# Mutating a nanobody against a CBS domain-containing protein

The target was a CBS domain-containing protein from Candidatus Pacearchaeota.

Target sequence: MKVSQIMKKAYVIDSTLSLKEAAKIMSHKKIGGLLVINKDKIVGIITEGDIISSMSKSNAQVSTAMTKRVLSVSPDAEVDEVAKLMCENKIKRIPVIDNGKLLGLVKITDILGKTNSVEEGEFFFN

Starting nanobody, numbered sequentially along the chain: QVQLVESGGGSVQAGGSLRLSCAASGSGFSNFNLGWFRQAPGKEREGVAALDPSDGDTYYANSVKGRFTVSLDNAKNTVYLQMNSLKPEDTALYYCAALYLVLGRPPVPGRAAYWGQGTQVTVSA

Co-folded model of the target and the binder:
Amino acid sequence: MKVSQIMKKAYVIDSTLSLKEAAKIMSHKKIGGLLVINKDKIVGIITEGDIISSMSKSNAQVSTAMTKRVLSVSPDAEVDEVAKLMCENKIKRIPVIDNGKLLGLVKITDILGKTNSVEEGEFFFN
Amino acid sequence: QVQLVESGGGSVQAGGSLRLSCAASGSGFSNFNLGWFRQAPGKEREGVAALDPSDGDTYYANSVKGRFTVSLDNAKNTVYLQMNSLKPEDTALYYCAALYLVLGRPPVPGRAAYWGQGTQVTVSA
Repeated sequence: MKVSQIMKKAYVIDSTLSLKEAAKIMSHKKIGGLLVINKDKIVGIITEGDIISSMSKSNAQVSTAMTKRVLSVSPDAEVDEVAKLMCENKIKRIPVIDNGKLLGLVKITDILGKTNSVEEGEFFFN
Repeated sequence: QVQLVESGGGSVQAGGSLRLSCAASGSGFSNFNLGWFRQAPGKEREGVAALDPSDGDTYYANSVKGRFTVSLDNAKNTVYLQMNSLKPEDTALYYCAALYLVLGRPPVPGRAAYWGQGTQVTVSA
């Protein structure tokens, strides 16, 4: 099974957006995470959890609270291989990119039960 | 694997109207926002309007705001650009695109994953 068959819409914000603004977008779009870009490059991922952890700094930019380690996968990547990559690197969300173009997003929860090479317990990080 | 086919271009006099259509098909097009870009001769391609199909949020370039309206027919998987009060500077090749949007920012060509072939709009004085 290819990740292109299970990937979903990615929502993207600029790195200069405030944590407060990111929270409003998550609420409006009913989503728990956003990709963050700077000058057309994906530089991070910001989640509801990141915002909650930084509530006293709601006017700060998302870049101050986001996860900066962003790997990506091809749309042709196999789900089993992507699940292993996410587990090994302790990541829960990964953008799908082809020739520099963002096509979608895979969350680890979207692939649970679709792979026989990674167990759910392997997704408990830190 | 997303296909986009534009139609509805043509020639009109200044002050006239045109309606462009873009039929979307193929696997995965629901993962994208849909938008319109244009390219005048000797100019770079620029964003005109975009729409998020999931909630109907729209974006317009300042130069077309109030004159152009983007809309979606979900049943036909077709996005429209209604262009009113056309000006000679609106003359361009108009492209439909499947793209991600940076929320709070105008659409730019580098964010498009799939393009249509384009439809010509010519506005005479």

All structures and effects on binding were computed predictions, not measurements.

1. The first variant changed the binder's Asp52 to Asn in CDR2, and all told it was predicted to bind far more weakly. Aspartate had formed salt bridges with target Lys9 and Lys29, whereas asparagine only hydrogen-bonded to and lay against Lys9. The two side chains are similar in size, so the lost negative charge was the likely cause.

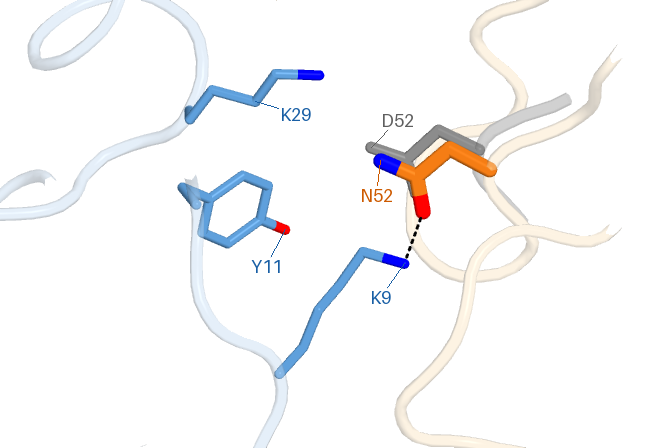
Asp52 to Asn, with the old side chain gray, the new one orange, and target Lys9, Tyr11 and Lys29 blue. These views use one predicted model apiece and draw its polar contacts as dashes; a bond that most other predictions lack is treated as absent in the text.

2. Versus the working design, Tyr100 to Phe with Ala113 to Leu, both in CDR3, was predicted to bind worse. The ring left target Val12, kept Leu102 and gained Lys9, Ala10 and Leu103. The new leucine pressed against target Lys101 and Leu103, while binder Phe32 lost its hold on the latter. Added packing can apparently displace existing packing, though neither mutation was tested alone.

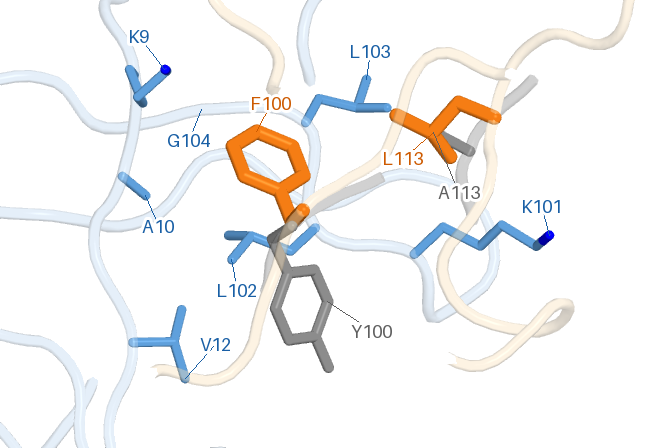
Tyr100 to Phe and Ala113 to Leu, with target Lys9, Ala10, Val12 and Lys101 through Gly104.

3. Upon mutating Asn31 to Gly in CDR1 and Tyr114 to Leu in CDR3, the complex was expected to form less readily. Asparagine had hydrogen-bonded to the target's Met7 backbone and rested on Lys8 and Lys9, a stretch that glycine merely skimmed. Binder position 114 also lost its faint contact with target Leu103. Either loss could have mattered.

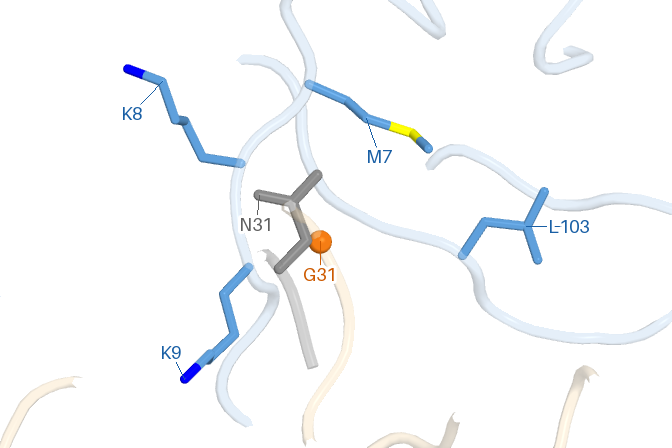
Asn31 to Gly, with target Met7, Lys8, Lys9 and Leu103.

4. With Ala112 to Tyr in CDR3, predicted binding suffered. The alanine's backbone had hydrogen-bonded to target Lys101, which tyrosine only grazed, and binder Leu103 came away from target Ile13. The bulky ring may have shifted the loop, at a cost that new contacts elsewhere did not repay.

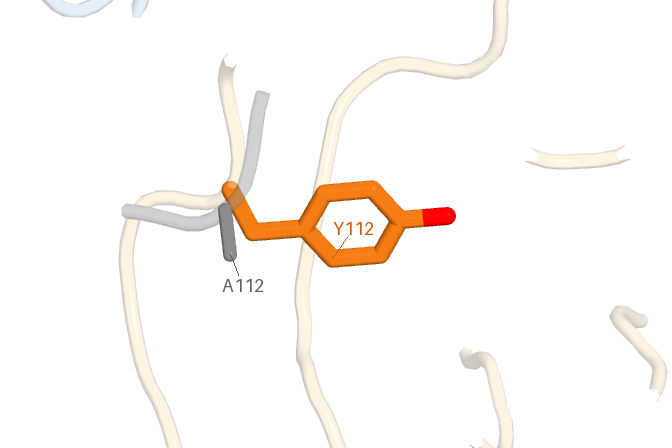
Ala112 to Tyr, with no target residue near enough to draw.

5. Arg111 was changed to Leu in CDR3, and the computed outcome was an improvement. A salt bridge with target Asp40 gave way to light contact with Ile37 and Asp40. Meanwhile binder Tyr100 gained packing against target Lys9 and Ala10 and a hydrogen bond to the target's Leu103 backbone. Leucine's own contacts explained little, so the benefit may have been indirect. This variant became the working design.

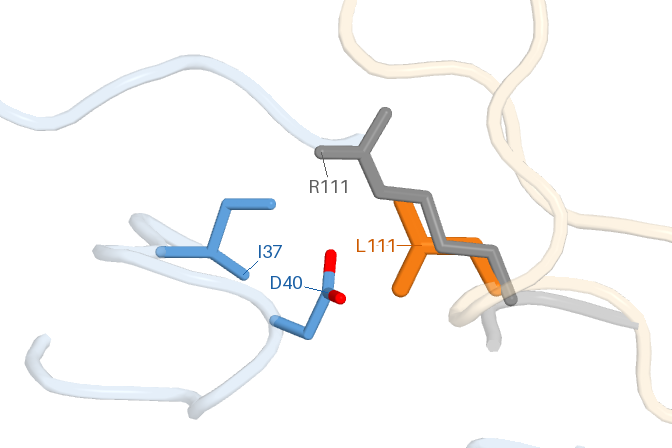
Arg111 to Leu, with target Ile37 and Asp40.

6. The variant combining Phe32 to Asp in CDR1 with Tyr100 to Arg was predicted to bind far more weakly. Phenylalanine had leaned on target Leu103, but aspartate found no steady partner. Arginine held only target Leu102, through packing and a hydrogen bond to its backbone. Both mutations put charges beside a largely nonpolar patch, probably a poor match.

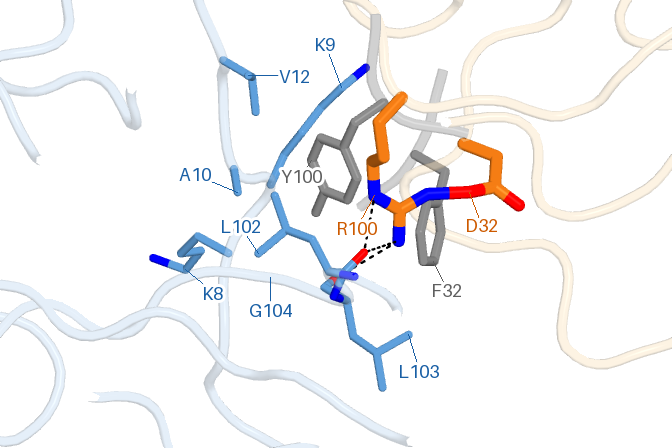
Phe32 to Asp and Tyr100 to Arg, with target residues including Lys9, Val12, Leu102 and Leu103.

7. Against the working design, Val102 to Tyr in CDR3 bound far worse in the prediction. Tyrosine kept target Ile13 and Asp14 but lost Ile37. Binder Leu111 settled onto target Val12 and Ile37, while binder Asn31 slipped off target Lys9. A rigid aromatic ring probably fitted poorly where compact valine had sat.

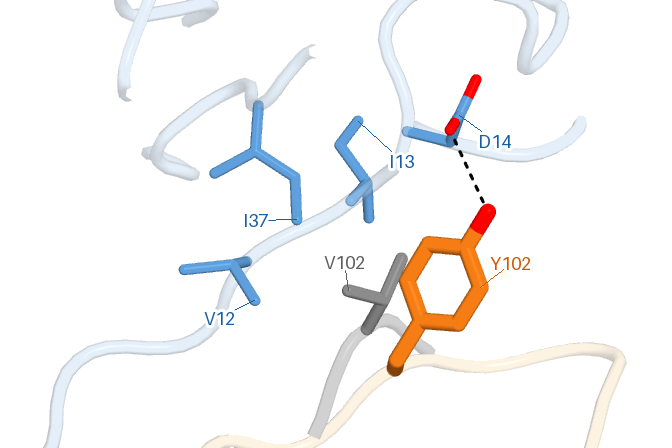
Val102 to Tyr, with target Val12, Ile13, Asp14 and Ile37.

8. Upon mutating Ser54 to Asp in CDR2, the complex was expected to form about as readily. Aspartate kept the hydrogen bond to target Tyr11 and added a salt bridge to Lys9. That lysine already paired with binder Asp52, so another acid may have had little to offer. Serine stayed.

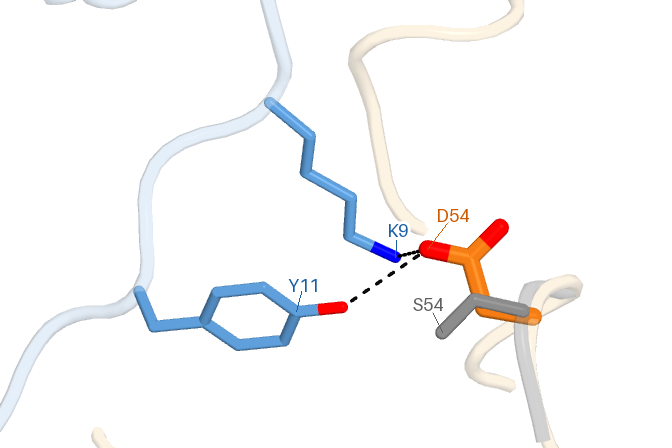
Ser54 to Asp, with target Lys9 and Tyr11.

9. With Asn33 to Asp in CDR1 and the binder's Leu103 to Pro in CDR3, predicted binding improved. At position 33, a hydrogen bond to target Lys9 became a salt bridge. Proline, which has no backbone NH, lost the backbone hydrogen bond with target Val12 and the packing against Tyr11 and Ile13, keeping Ile25. Charge pairing or a stiffer loop could have outweighed those losses, but the effects were not separated. Both mutations entered the working design.

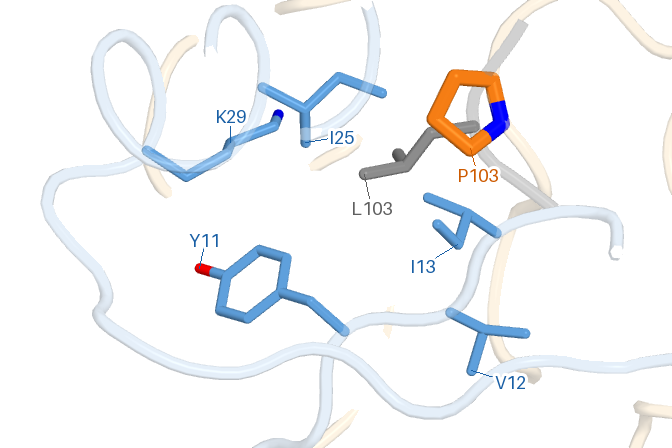
Binder Leu103 to Pro, with target Tyr11, Val12, Ile13, Ile25 and Lys29.

10. Ser54 was changed to Asp in this new background, and computed binding was essentially unchanged. Serine now only brushed target Lys9 and Tyr11, whereas aspartate made a salt bridge to the former and a hydrogen bond to the latter. Burying a charge costs hydration, which may have cancelled the gain. The mutation was not kept.

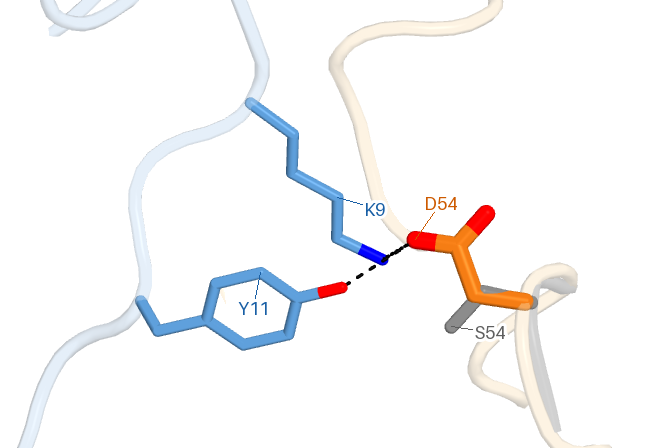
Ser54 to Asp, beside target Lys9 and Tyr11.

11. The variant carrying Leu111 to Val and Ala112 to Lys was predicted to bind far more weakly. Valine still met target Ile37, and the new lysine hardly reached target Gly100 and Lys101. Farther along CDR3, Val102 and Arg105 lost their packing and salt bridge, respectively, with target Asp14. Repulsion between the lysines, or valine's shorter reach, may have moved the loop.

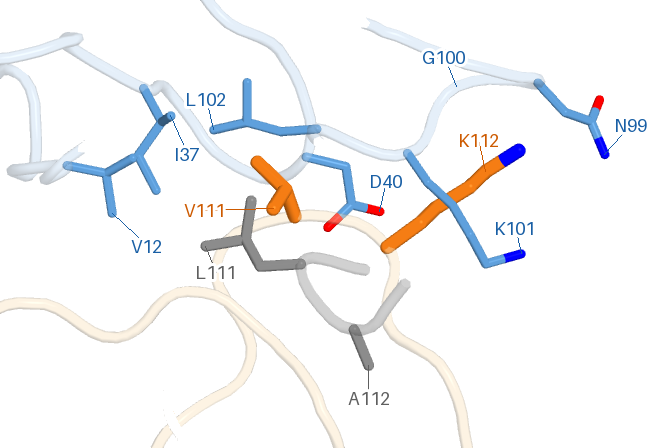
Leu111 to Val and Ala112 to Lys, with target residues including Ile37, Asp40, Gly100 and Lys101.

12. Compared with the working design, Phe32 to Tyr with Leu111 to His was predicted to bind worse. Tyrosine exchanged packing against target Leu103 for a hydrogen bond to its backbone, and histidine exchanged target Ile37 for a hydrogen bond to Asp40. Binder Tyr114 also left target Leu103. Together, the polar bonds seemed a poor substitute for nonpolar contact.

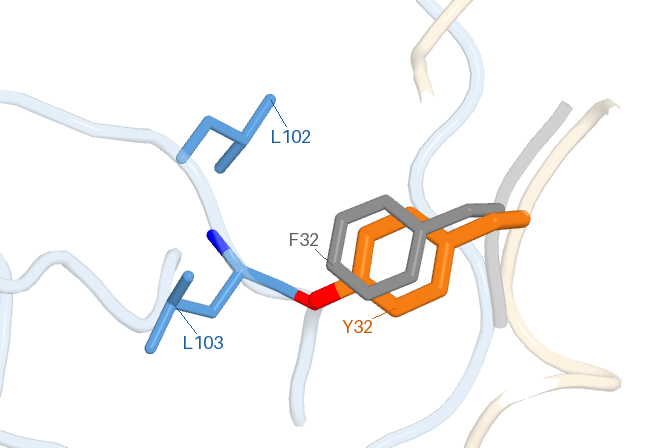
Phe32 to Tyr, with target Leu102 and Leu103.

13. Upon mutating Leu101 to Asn and Tyr114 to Leu in CDR3, the complex was expected to form far less readily. Position 101 scarcely met target Val12 either way, but position 114 lost target Leu103, as in variant 3. Binder Tyr100 also left target Val12, and binder Val102 left target Asp14, suggesting that one or both replaced residues had supported the loop's shape.

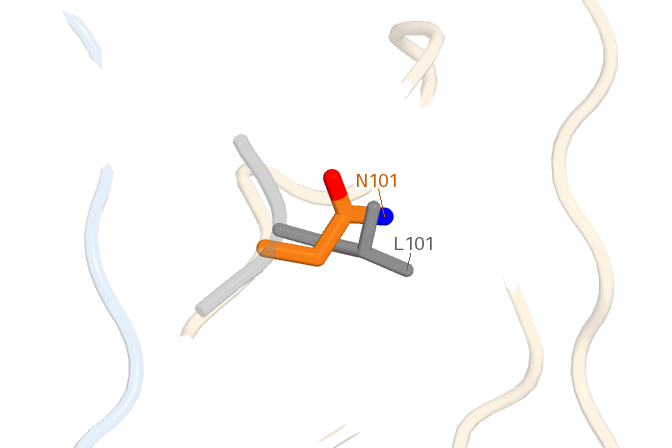
Leu101 to Asn, with no target residue near enough to draw.

14. With Val102 to Met, predicted binding was about the same. Methionine retained target Ile13, Asp14 and Ile37 and added Val12, while binder Arg105 gained a hydrogen bond to target Thr16. A flexible nonpolar chain apparently adapted where tyrosine had not, but valine remained in the working design.

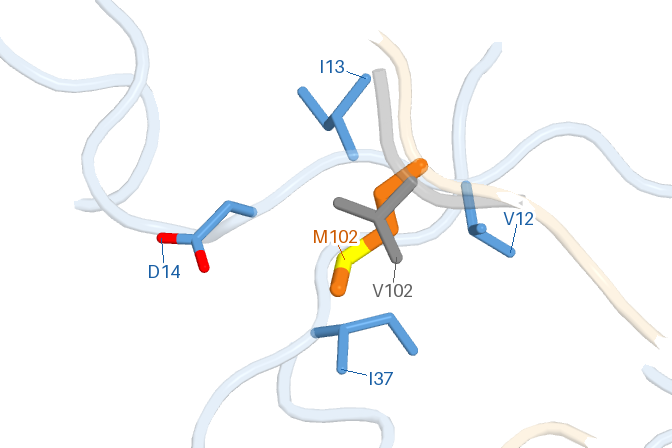
Val102 to Met, with target Val12, Ile13, Asp14 and Ile37.

15. Asp52 was changed to Asn and Leu101 to Phe, and the computed outcome was a steep decline. The binder could not be placed reliably on the target, so no new contacts could be read. Removing the charge that paired with target Lys9 and Lys29 had been costly in variant 1 and may have sufficed here. Phenylalanine's share was unknown.

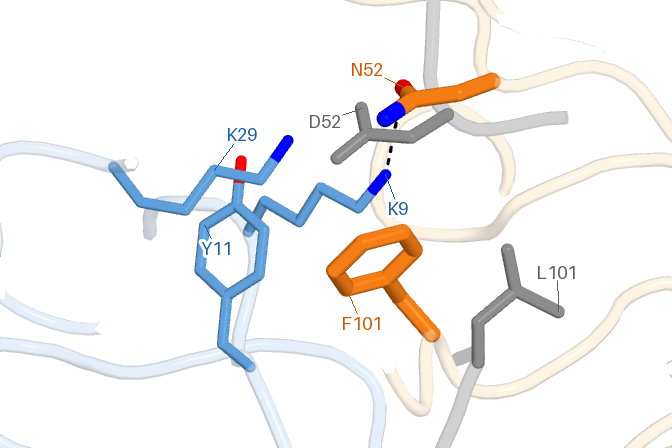
Asp52 to Asn and Leu101 to Phe, with target Lys9, Tyr11 and Lys29.

16. The Tyr100 to Ala variant was, all told, predicted to bind more strongly. Tyrosine had covered target Lys9, Ala10, Val12, Leu102 and Leu103 and hydrogen-bonded to the backbone of the last, while alanine touched only Val12. The contacts did not explain the gain, although a smaller side chain might have eased crowding. Alanine was carried forward.

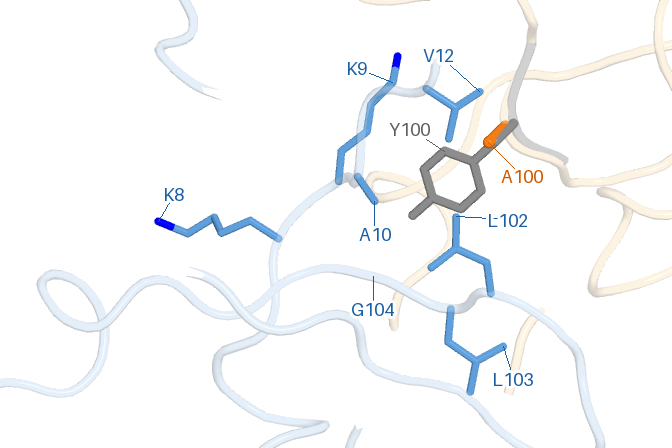
Tyr100 to Ala, with target residues including Lys9, Ala10, Val12, Leu102 and Leu103.

17. Versus the working design, Ser54 to Tyr with Val102 to Asn was predicted to bind worse. Tyrosine reached target Lys29, which serine had not. Asparagine traded valine's packing against target Ile13 and Asp14 for contact with Val12 and a hydrogen bond to Asp14, and binder Ala100 lost target Val12. A polar amide may have suited this strand poorly, though the tyrosine could also have been responsible.

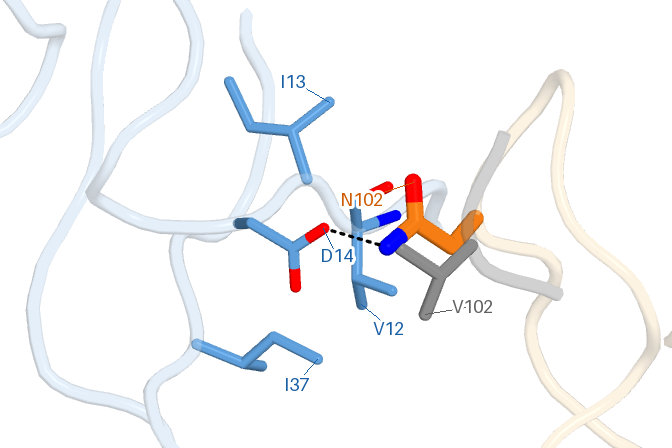
Val102 to Asn, with target Val12, Ile13, Asp14 and Ile37.

18. Upon mutating Ala112 to Val, the complex was expected to form about as readily. Both residues made only glancing contact with target Lys101, so the extra methyl groups probably had little to bury against. Binder Asn31 lost its packing against target Lys9 without evident cost. Alanine was retained.

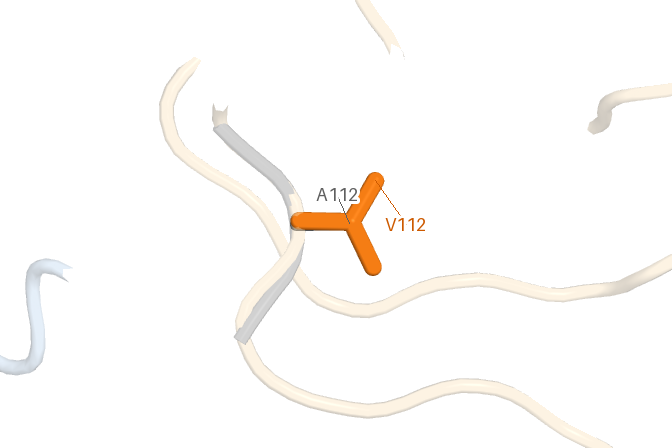
Ala112 to Val, with no target residue near enough to draw.

The best design overall was variant 16, carrying Asn33 to Asp, Tyr100 to Ala, Leu103 to Pro and Arg111 to Leu. It was predicted to bind far better than the starting nanobody, with a confidently modelled interface.

Final sequence: QVQLVESGGGSVQAGGSLRLSCAASGSGFSNFDLGWFRQAPGKEREGVAALDPSDGDTYYANSVKGRFTVSLDNAKNTVYLQMNSLKPEDTALYYCAALALVPGRPPVPGLAAYWGQGTQVTVSA

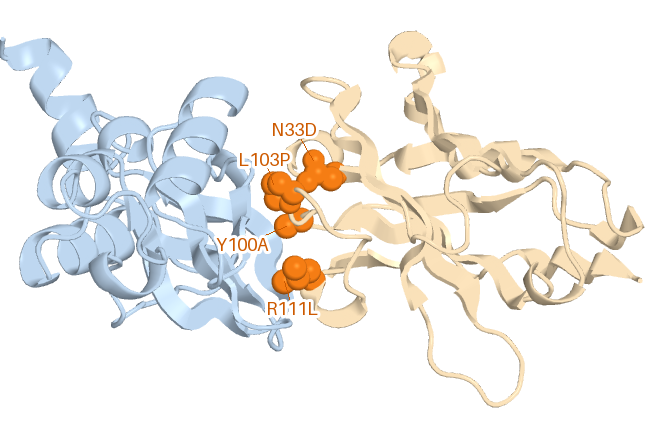
The whole final complex, with the target pale blue, the binder pale orange and the side chains that differ from the start as orange spheres.

The predictions favored a binder that met the target's Lys9 and Lys29 with acids. Binder Asp33 paired with the former, Asp55 and Asp57 with the latter, and Asp52, whose charge had the clearest support, with both. Binder Arg105 added a salt bridge to target Asp14, and binder Asn31 a hydrogen bond to the target's Met7 backbone.

Elsewhere they favored modest nonpolar side chains in CDR3: Ala100 on target Val12, valine or methionine at 102 on target Ile13, Leu111 on target Ile37, and Pro103, introduced only alongside Asp33, on target Ile25. The binder's aromatic Phe32 and Tyr114 covered target Leu103. The predictions argued against neutralizing Asp52 or placing tyrosine at 102 or 112 and, less certainly because the mutations came in pairs, against making the nonpolar contacts polar or charged. Extra contacts alone were no dependable sign of better predicted binding.